Reshaping a nanobody against an Asgard MoaD/ThiS family protein

The target is a MoaD/ThiS family protein from the Asgard group, or possibly one domain of it: MKVTFSFKGSIFGQKEDLEFNFKEQTTVLEAFRLLIQEIPSLKPLIFEGENSLRSDILVMVNQTDVIAMGLLDSPLKEGQEITVLPLAHGGG

The starting binder is a nanobody of 115 residues: QVQLQESGGGLVQPGGSLRLSCAASGSLSSAIYTGWYRQPPGKQREWVATIVRDGGTFYADSVKGRFAISRDNAKNTVYLQMNDLKPEDTAVYYCNAREKGETSWGQGTQVTVSS

This is the structural model for those sequences.
Amino acid sequence: MKVTFSFKGSIFGQKEDLEFNFKEQTTVLEAFRLLIQEIPSLKPLIFEGENSLRSDILVMVNQTDVIAMGLLDSPLKEGQEITVLPLAHGGG
Amino acid sequence: QVQLQESGGGLVQPGGSLRLSCAASGSLSSAIYTGWYRQPPGKQREWVATIVRDGGTFYADSVKGRFAISRDNAKNTVYLQMNDLKPEDTAVYYCNAREKGETSWGQGTQVTVSS
């Protein structure tokens, strides 16, 4: 299952989208856990605890805000894009 | 937690303007951010704009340059100024407030852009 991460901020250090192949039934939260295993420098920018994402980021699957809609435990689908936007430091 | 009430929706012609208000019944001081979302007919609720505690603002690409989010802390109210409205902007608009671990939603206000 092919899923793309798009990071909207230089703080993440990712200039281009990152493409991953996940197993079927992989949830949004599980995808982030696998991401930080591959790119450990992202962990403090995405997670604020062992099992929680930072409260100062937006996380969208396509155009849906999955944190605000309570969908972090929802399975991903082929071809979806996960967008991460930092809200801390970003007022400018 | 905090109770939110949207107002200011209505029928407007293309190119027109509306100002939406989101009044909180309690303090917004514990909110990490507040924002506006919209649900077009037959579609999922989509993000529009966010204002964070320090005053920073963020916008979806589809509304940049046309919409402006602002906050009046003395009134516990968040606003969405909507200019140059297009038929694509027709939706029920919701505000929210994100607190630690929870999100509170208003009931929504209808915006219809039609000639």

The site centers on the target's hydrophobic strand residues L58, M60 and L85, with L87 on the adjoining loop. It also takes in a helix carrying I67, A68 and M69, and polar loop residues such as S55, D56 and D65. Residues are numbered sequentially along each chain, without an antibody scheme. All structures and binding outcomes here are computer predictions, not measurements.

At the start, the nanobody's framework lays W47 across the strands, sets R45 and W105 against the helix, and hydrogen bonds through Y37 and Q44 to target D65 and T64. From the binding loops CDR1 and CDR2, Y33, T50, V52 and F58 gather around target L87. Each mutant is built on the best design so far and compared with it.

Once G56L/T103W is introduced, the predicted interaction with the target weakens. Binder G56 in CDR2 has no lasting contact beforehand, and T103 in CDR3 only grazes target A68. The mutant cannot be placed reliably on the target, so either large side chain could be responsible.

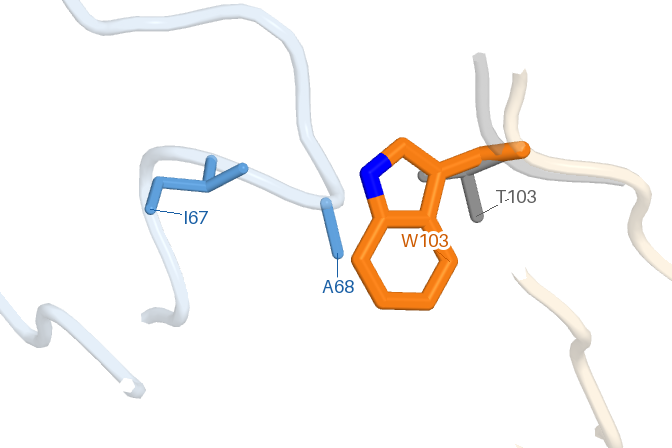
T103W is overlaid on the earlier pose near target I67 and A68, with the old side chain gray, the new one orange and target residues blue. Here and below, any dashes link polar atoms that lie close in one sampled model; the discussion ignores those that don't recur across predictions.

Per the model, Y33P/F58L probably impairs recognition of the target. Both original rings rest on target L87, and binder F58 also covers target L85. No dependable pose emerges without them. Lost aromatic surface may be the cause, though proline could also distort CDR1.

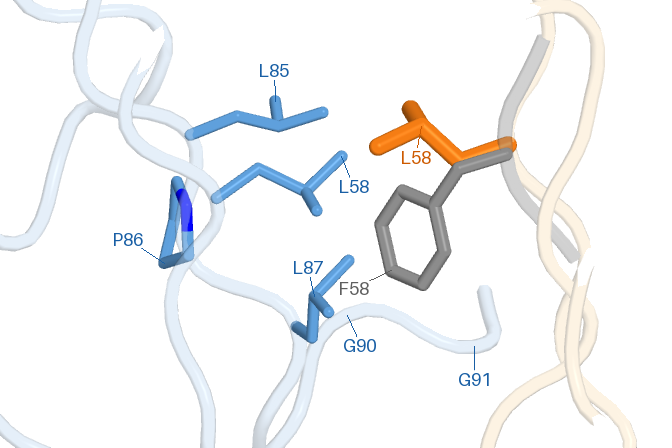
F58L is overlaid on the earlier pose beside target L85, P86 and L87.

Once I32L is made, the modelled interaction is undermined. Binder I32 lies against target S55, while the leucine version has no clear binding position. The two side chains are equal in size, which suggests that where they branch matters in this setting.

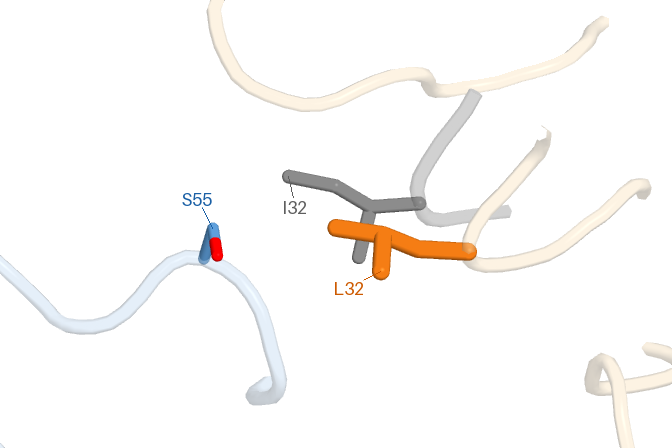
I32L is shown beside target S55.

Predicted binding with T50S/F58I worsens. Binder T50 and F58 both meet target L87, and the substitutions remove a methyl group from one and the ring from the other. That may leave the hydrophobic patch poorly covered, but the new pose is too uncertain to tell. The starting design stays in place.

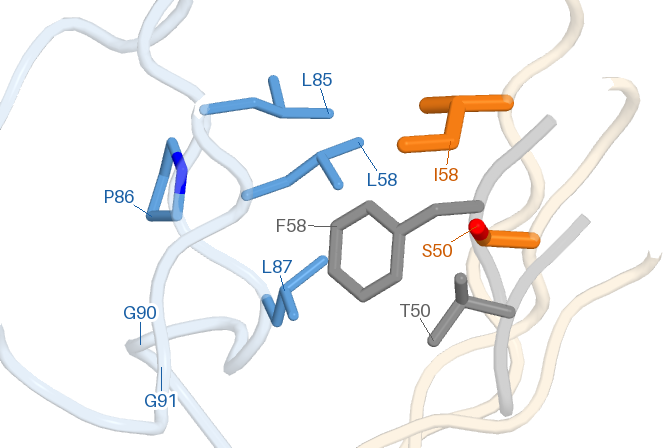
T50S and F58I are shown with target L58, L85 and L87.

Once T34V/D54S/G101Y is introduced, the computed interaction strengthens. Binder G101 makes no regular contact, whereas tyrosine reaches out from CDR3 to hydrogen bond with target E48, whose carboxylate is a natural partner for a hydroxyl. Binder positions 34 and 54 make no lasting contact before or after, but they could act through loop shape or charge, so the tyrosine cannot take sole credit. All three substitutions are carried forward.

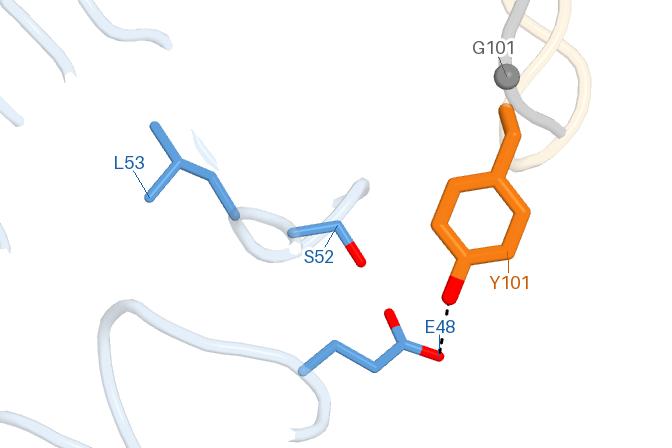
G101Y is shown with target E48, S52 and L53.

Per the model, I32L/F58Y impairs recognition severely. In the best design so far, binder I32 only brushes target S55 and D56, while F58 lies on target L85, L87 and G90. The mutant has no trustworthy pose. Since I32L has already done harm alone, the added hydroxyl is not necessarily at fault.

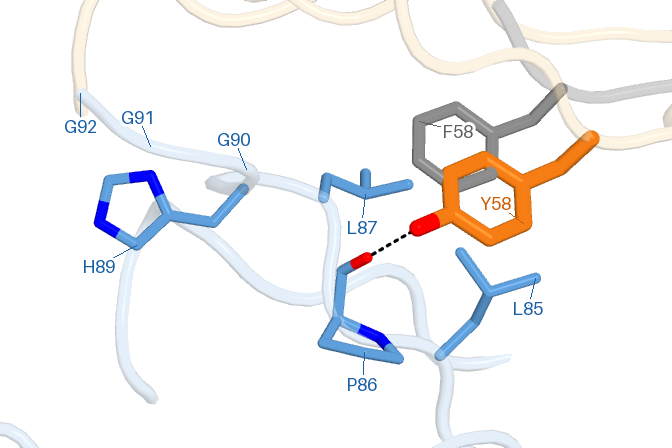
F58Y is shown with target L85, P86, L87 and G90.

Once V52F is made, the predicted interaction is badly undermined. Binder V52 sits directly against target L87, and with phenylalanine there the nanobody has no convincing placement. A hydrophobic ring suits leucine chemically, so the likelier problem is lack of room.

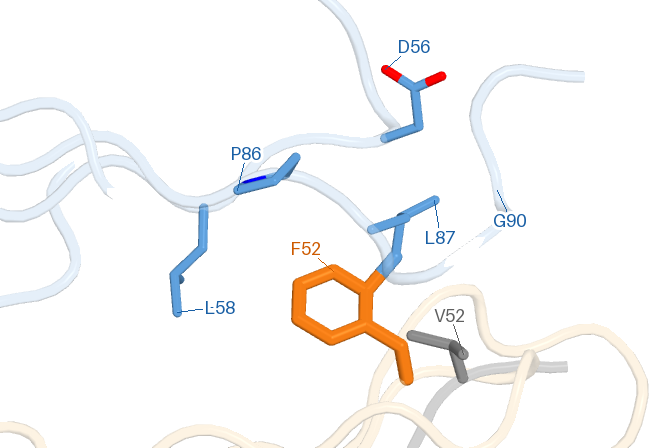
V52F is shown with target D56, L58 and L87.

Modelled binding with F58L worsens sharply. The binder's ring spans target L85, L87 and G90, and replacing it leaves the complex ill defined. Leucine is also hydrophobic, so this lone substitution suggests that the position needs the breadth of a flat aromatic face.

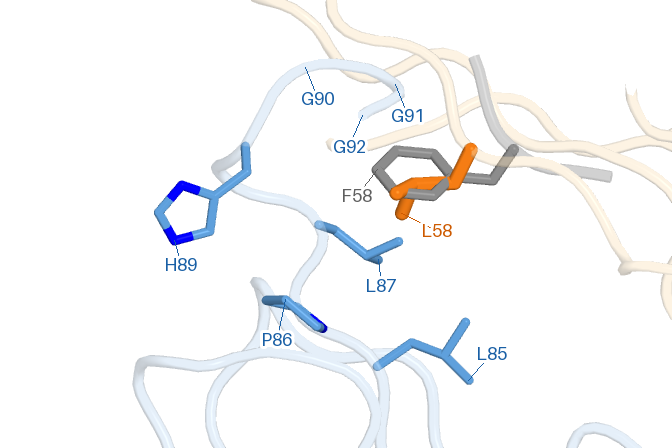
F58L is shown with target L85, L87, H89 and G90.

Once Y33M/R98I/K100S is introduced, the predicted interaction weakens greatly. Beforehand, binder Y33 leans on target L87, R98 lies along target I67, and K100 skims target E48 and S55. The mutant gives up a ring and two positive charges near a site with several acidic residues. Without a reliable pose, those losses cannot be told apart.

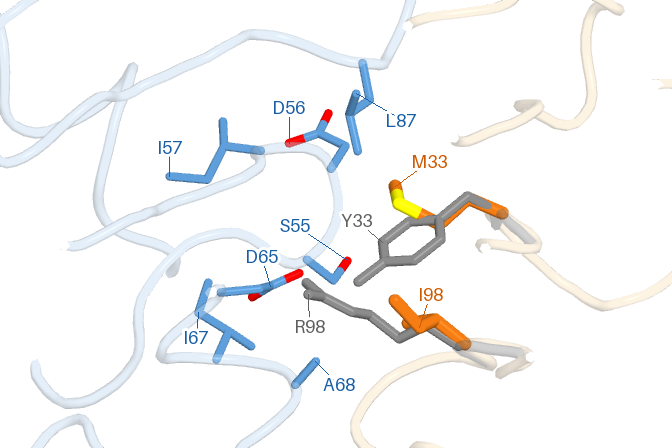
Y33M and R98I are overlaid on the earlier pose near target D56, D65, I67 and L87.

Per the model, Y33V/V52Y greatly impairs recognition. Both binder positions touch target L87, and exchanging their side chains leaves no credible binding arrangement. The pair's total bulk is unchanged, so where that bulk sits appears to matter.

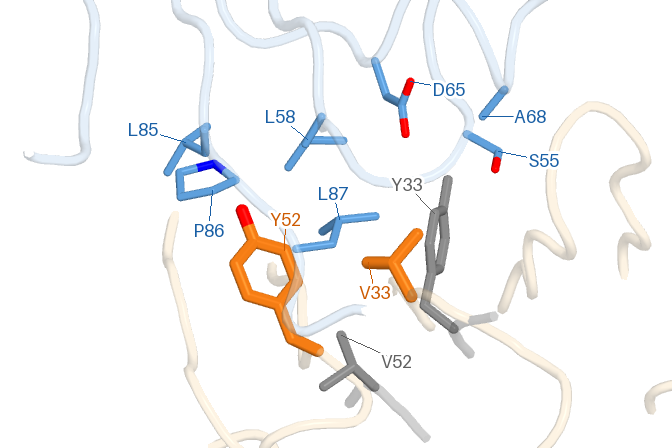
Y33V and V52Y are shown with target S55, L58, L85 and L87.

Once I32L/F58Y/K100G is made, the computed interaction is severely undermined. This repeats an earlier pair and also removes binder K100, which has only glancing contact with target E48 and S55. The pose is again unresolved, so a flexible glycine in CDR3 does not rescue the pair.

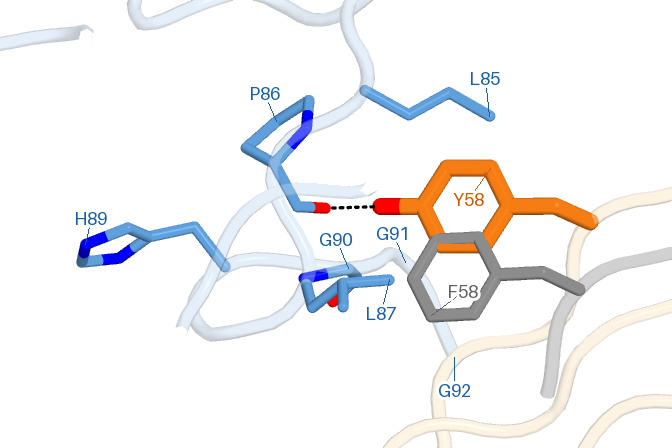
F58Y is shown near target L85, L87 and H89 through G92.

Predicted binding with F58K/R98Y becomes far worse. Binder F58 loses the ring that covers target L85, L87 and G90, and R98 loses the long side chain that rests on target I67. A charged lysine is a poor match for two leucines, although no secure pose is available to show which substitution costs more.

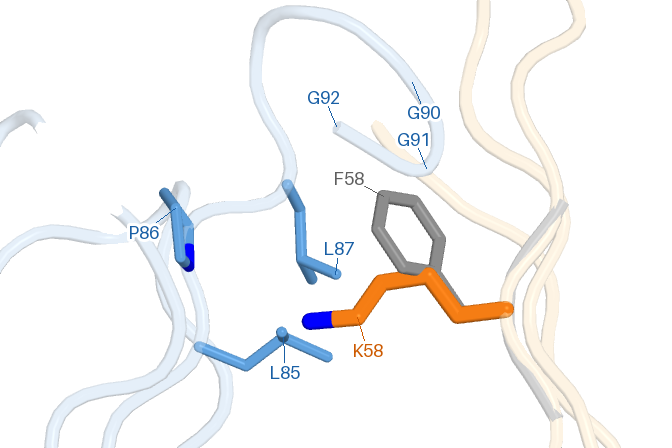
F58K is overlaid on the earlier pose beside target L85, L87 and G90.

Once G56Y/F58A is introduced, the modelled interaction weakens drastically. Alanine is presumably too short to cover target L85 and L87 as binder F58 does. A new ring at binder position 56, previously without a stable contact, fails to compensate, and the mutant's placement is uncertain.

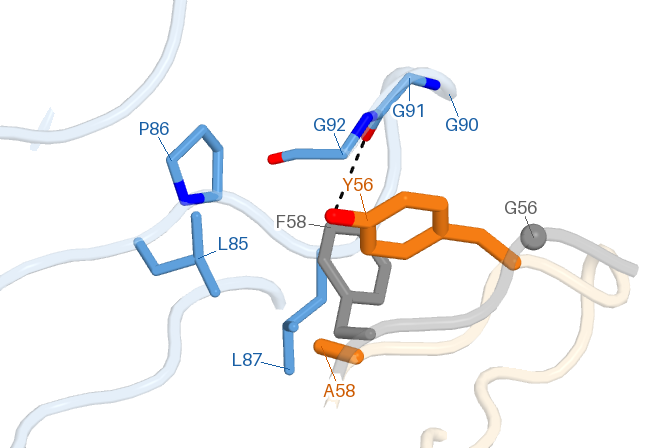
G56Y and F58A are shown with target L85, P86, L87 and G90.

Per the model, V52Y strongly impairs recognition. The valine's contact with target L87 gives way to a complex with no well-defined pose. Both phenylalanine and tyrosine have now fared badly here as single substitutions, which points to size more than to the hydroxyl.

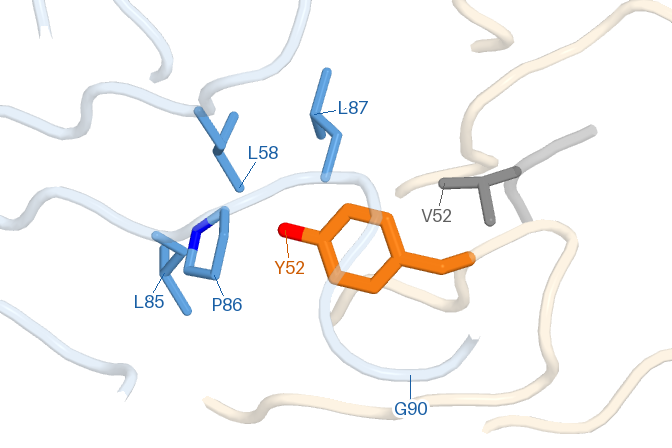
V52Y is shown with target L58, L85 and L87.

Once V52A is made, the predicted interaction is strengthened. Alanine touches target L87 more lightly than valine does, but contacts appear elsewhere: binder Y33 meets target D56, and binder R98 hydrogen bonds to the backbone of target I57. The smaller side chain plausibly lets the neighboring loops settle onto the target. V52A is kept.

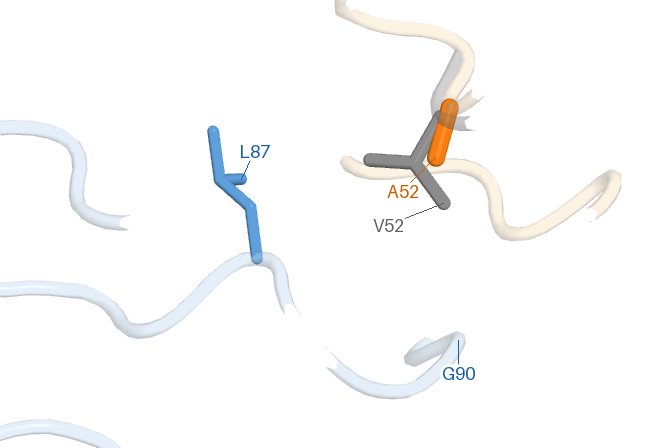
V52A is shown with target L87 and G90.

Computed binding with Y33A/F58Y improves. Binder Y58 still covers target L85 and L87, and although it gives up the phenylalanine's contacts with target H89, G90 and G91, it gains a hydrogen bond to the backbone of target P86. Binder A33 just reaches target L87, where tyrosine pressed on both D56 and L87. Elsewhere, binder I32 gains contact with target D56 and R98 forms a salt bridge with target D65, while binder Y101 loses its bond to target E48.

Both substitutions are kept. F58Y fared very poorly alongside I32L, with binder Y33 and V52 still present, so its value seems to depend on its neighbors. Alanines at those two positions may give it room to form the new bond.

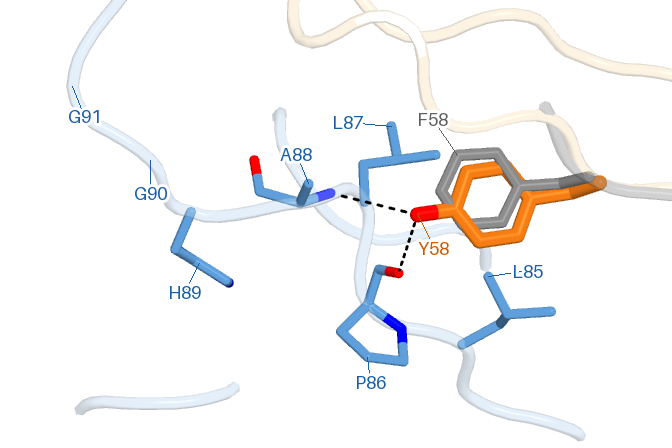
F58Y is shown with target L85, P86, L87 and A88.

Once I32L/T103I is introduced, the predicted interaction strengthens. Binder T103 has no persistent contact at this stage, whereas isoleucine nestles against target I67 and A68, a good hydrophobic match for the helix. Binder L32 keeps the contact with target S55 but not D56. Nearby, binder A33 closes on target L87 and T50 on target L58, as binder Y58 and W47 let go of those respective residues.

The pair is carried forward. The new helix contact is an appealing explanation, given the earlier results with I32L, but neither substitution is tested alone in this background.

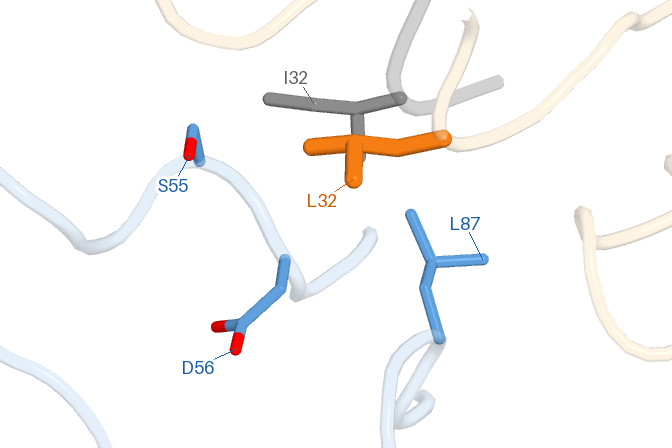
I32L is shown with target S55, D56 and L87.

Per the model, L28I/E102L probably impairs recognition. Neither binder position has a consistent target contact before or after, and binder W47 even regains its contact with target L58. The contacts do not explain this result, and the pair is dropped.

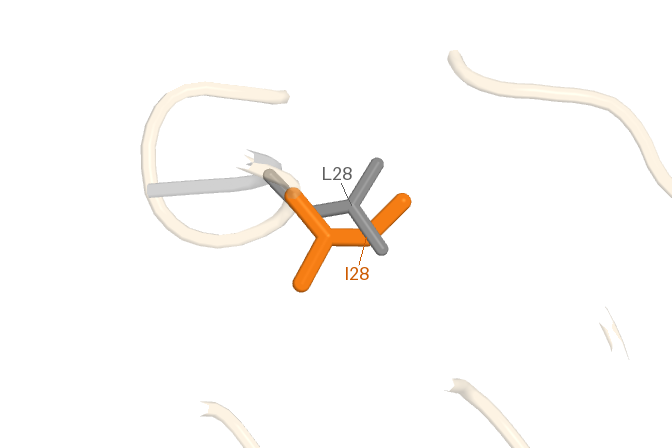
L28I is shown with no target residue close enough to draw.

The best design overall carries I32L/Y33A/T34V/V52A/D54S/F58Y/G101Y/T103I. It is predicted to bind far better than the start, with a confidently modelled interface.

Its sequence is: QVQLQESGGGLVQPGGSLRLSCAASGSLSSALAVGWYRQPPGKQREWVATIARSGGTYYADSVKGRFAISRDNAKNTVYLQMNDLKPEDTAVYYCNAREKYEISWGQGTQVTVSS

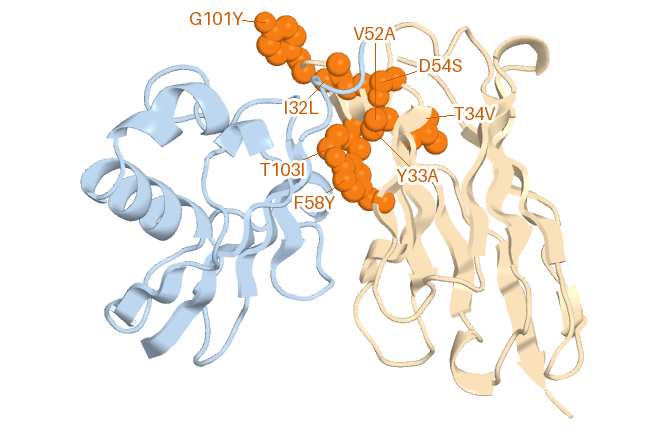
The whole final complex is shown with the target pale blue, the binder pale orange and the side chains that differ from the start as orange spheres.

The predictions favor a binder that leaves room for target L87 and covers the strand beside it. That means a small side chain at binder position 52, and an aromatic ring at 58 over target L85, where tyrosine can also bond to the backbone of target P86. In the favored combination, alanine at binder position 33 meets target L87, T50 meets target L58, and L32 meets target S55.

Toward the helix, the predictions favor keeping binder R98, which lies on target I67 and hydrogen bonds to the backbone of target S55 and I57, together with a medium-sized hydrophobic residue such as isoleucine at binder position 103. The framework supplies the rest, with Y37 on target D65, W47 on target M60 and L85, and R45 and W105 on target M69, though none of these is varied here.

The clearest things to avoid are an aromatic ring at binder position 52 and loss of the ring at 58. Replacing binder R98 or placing tryptophan at 103 also looks unfavorable, but only combined substitutions support that. I32L and F58Y each appear in both better and worse mutants, so they are best judged together with the residues around them.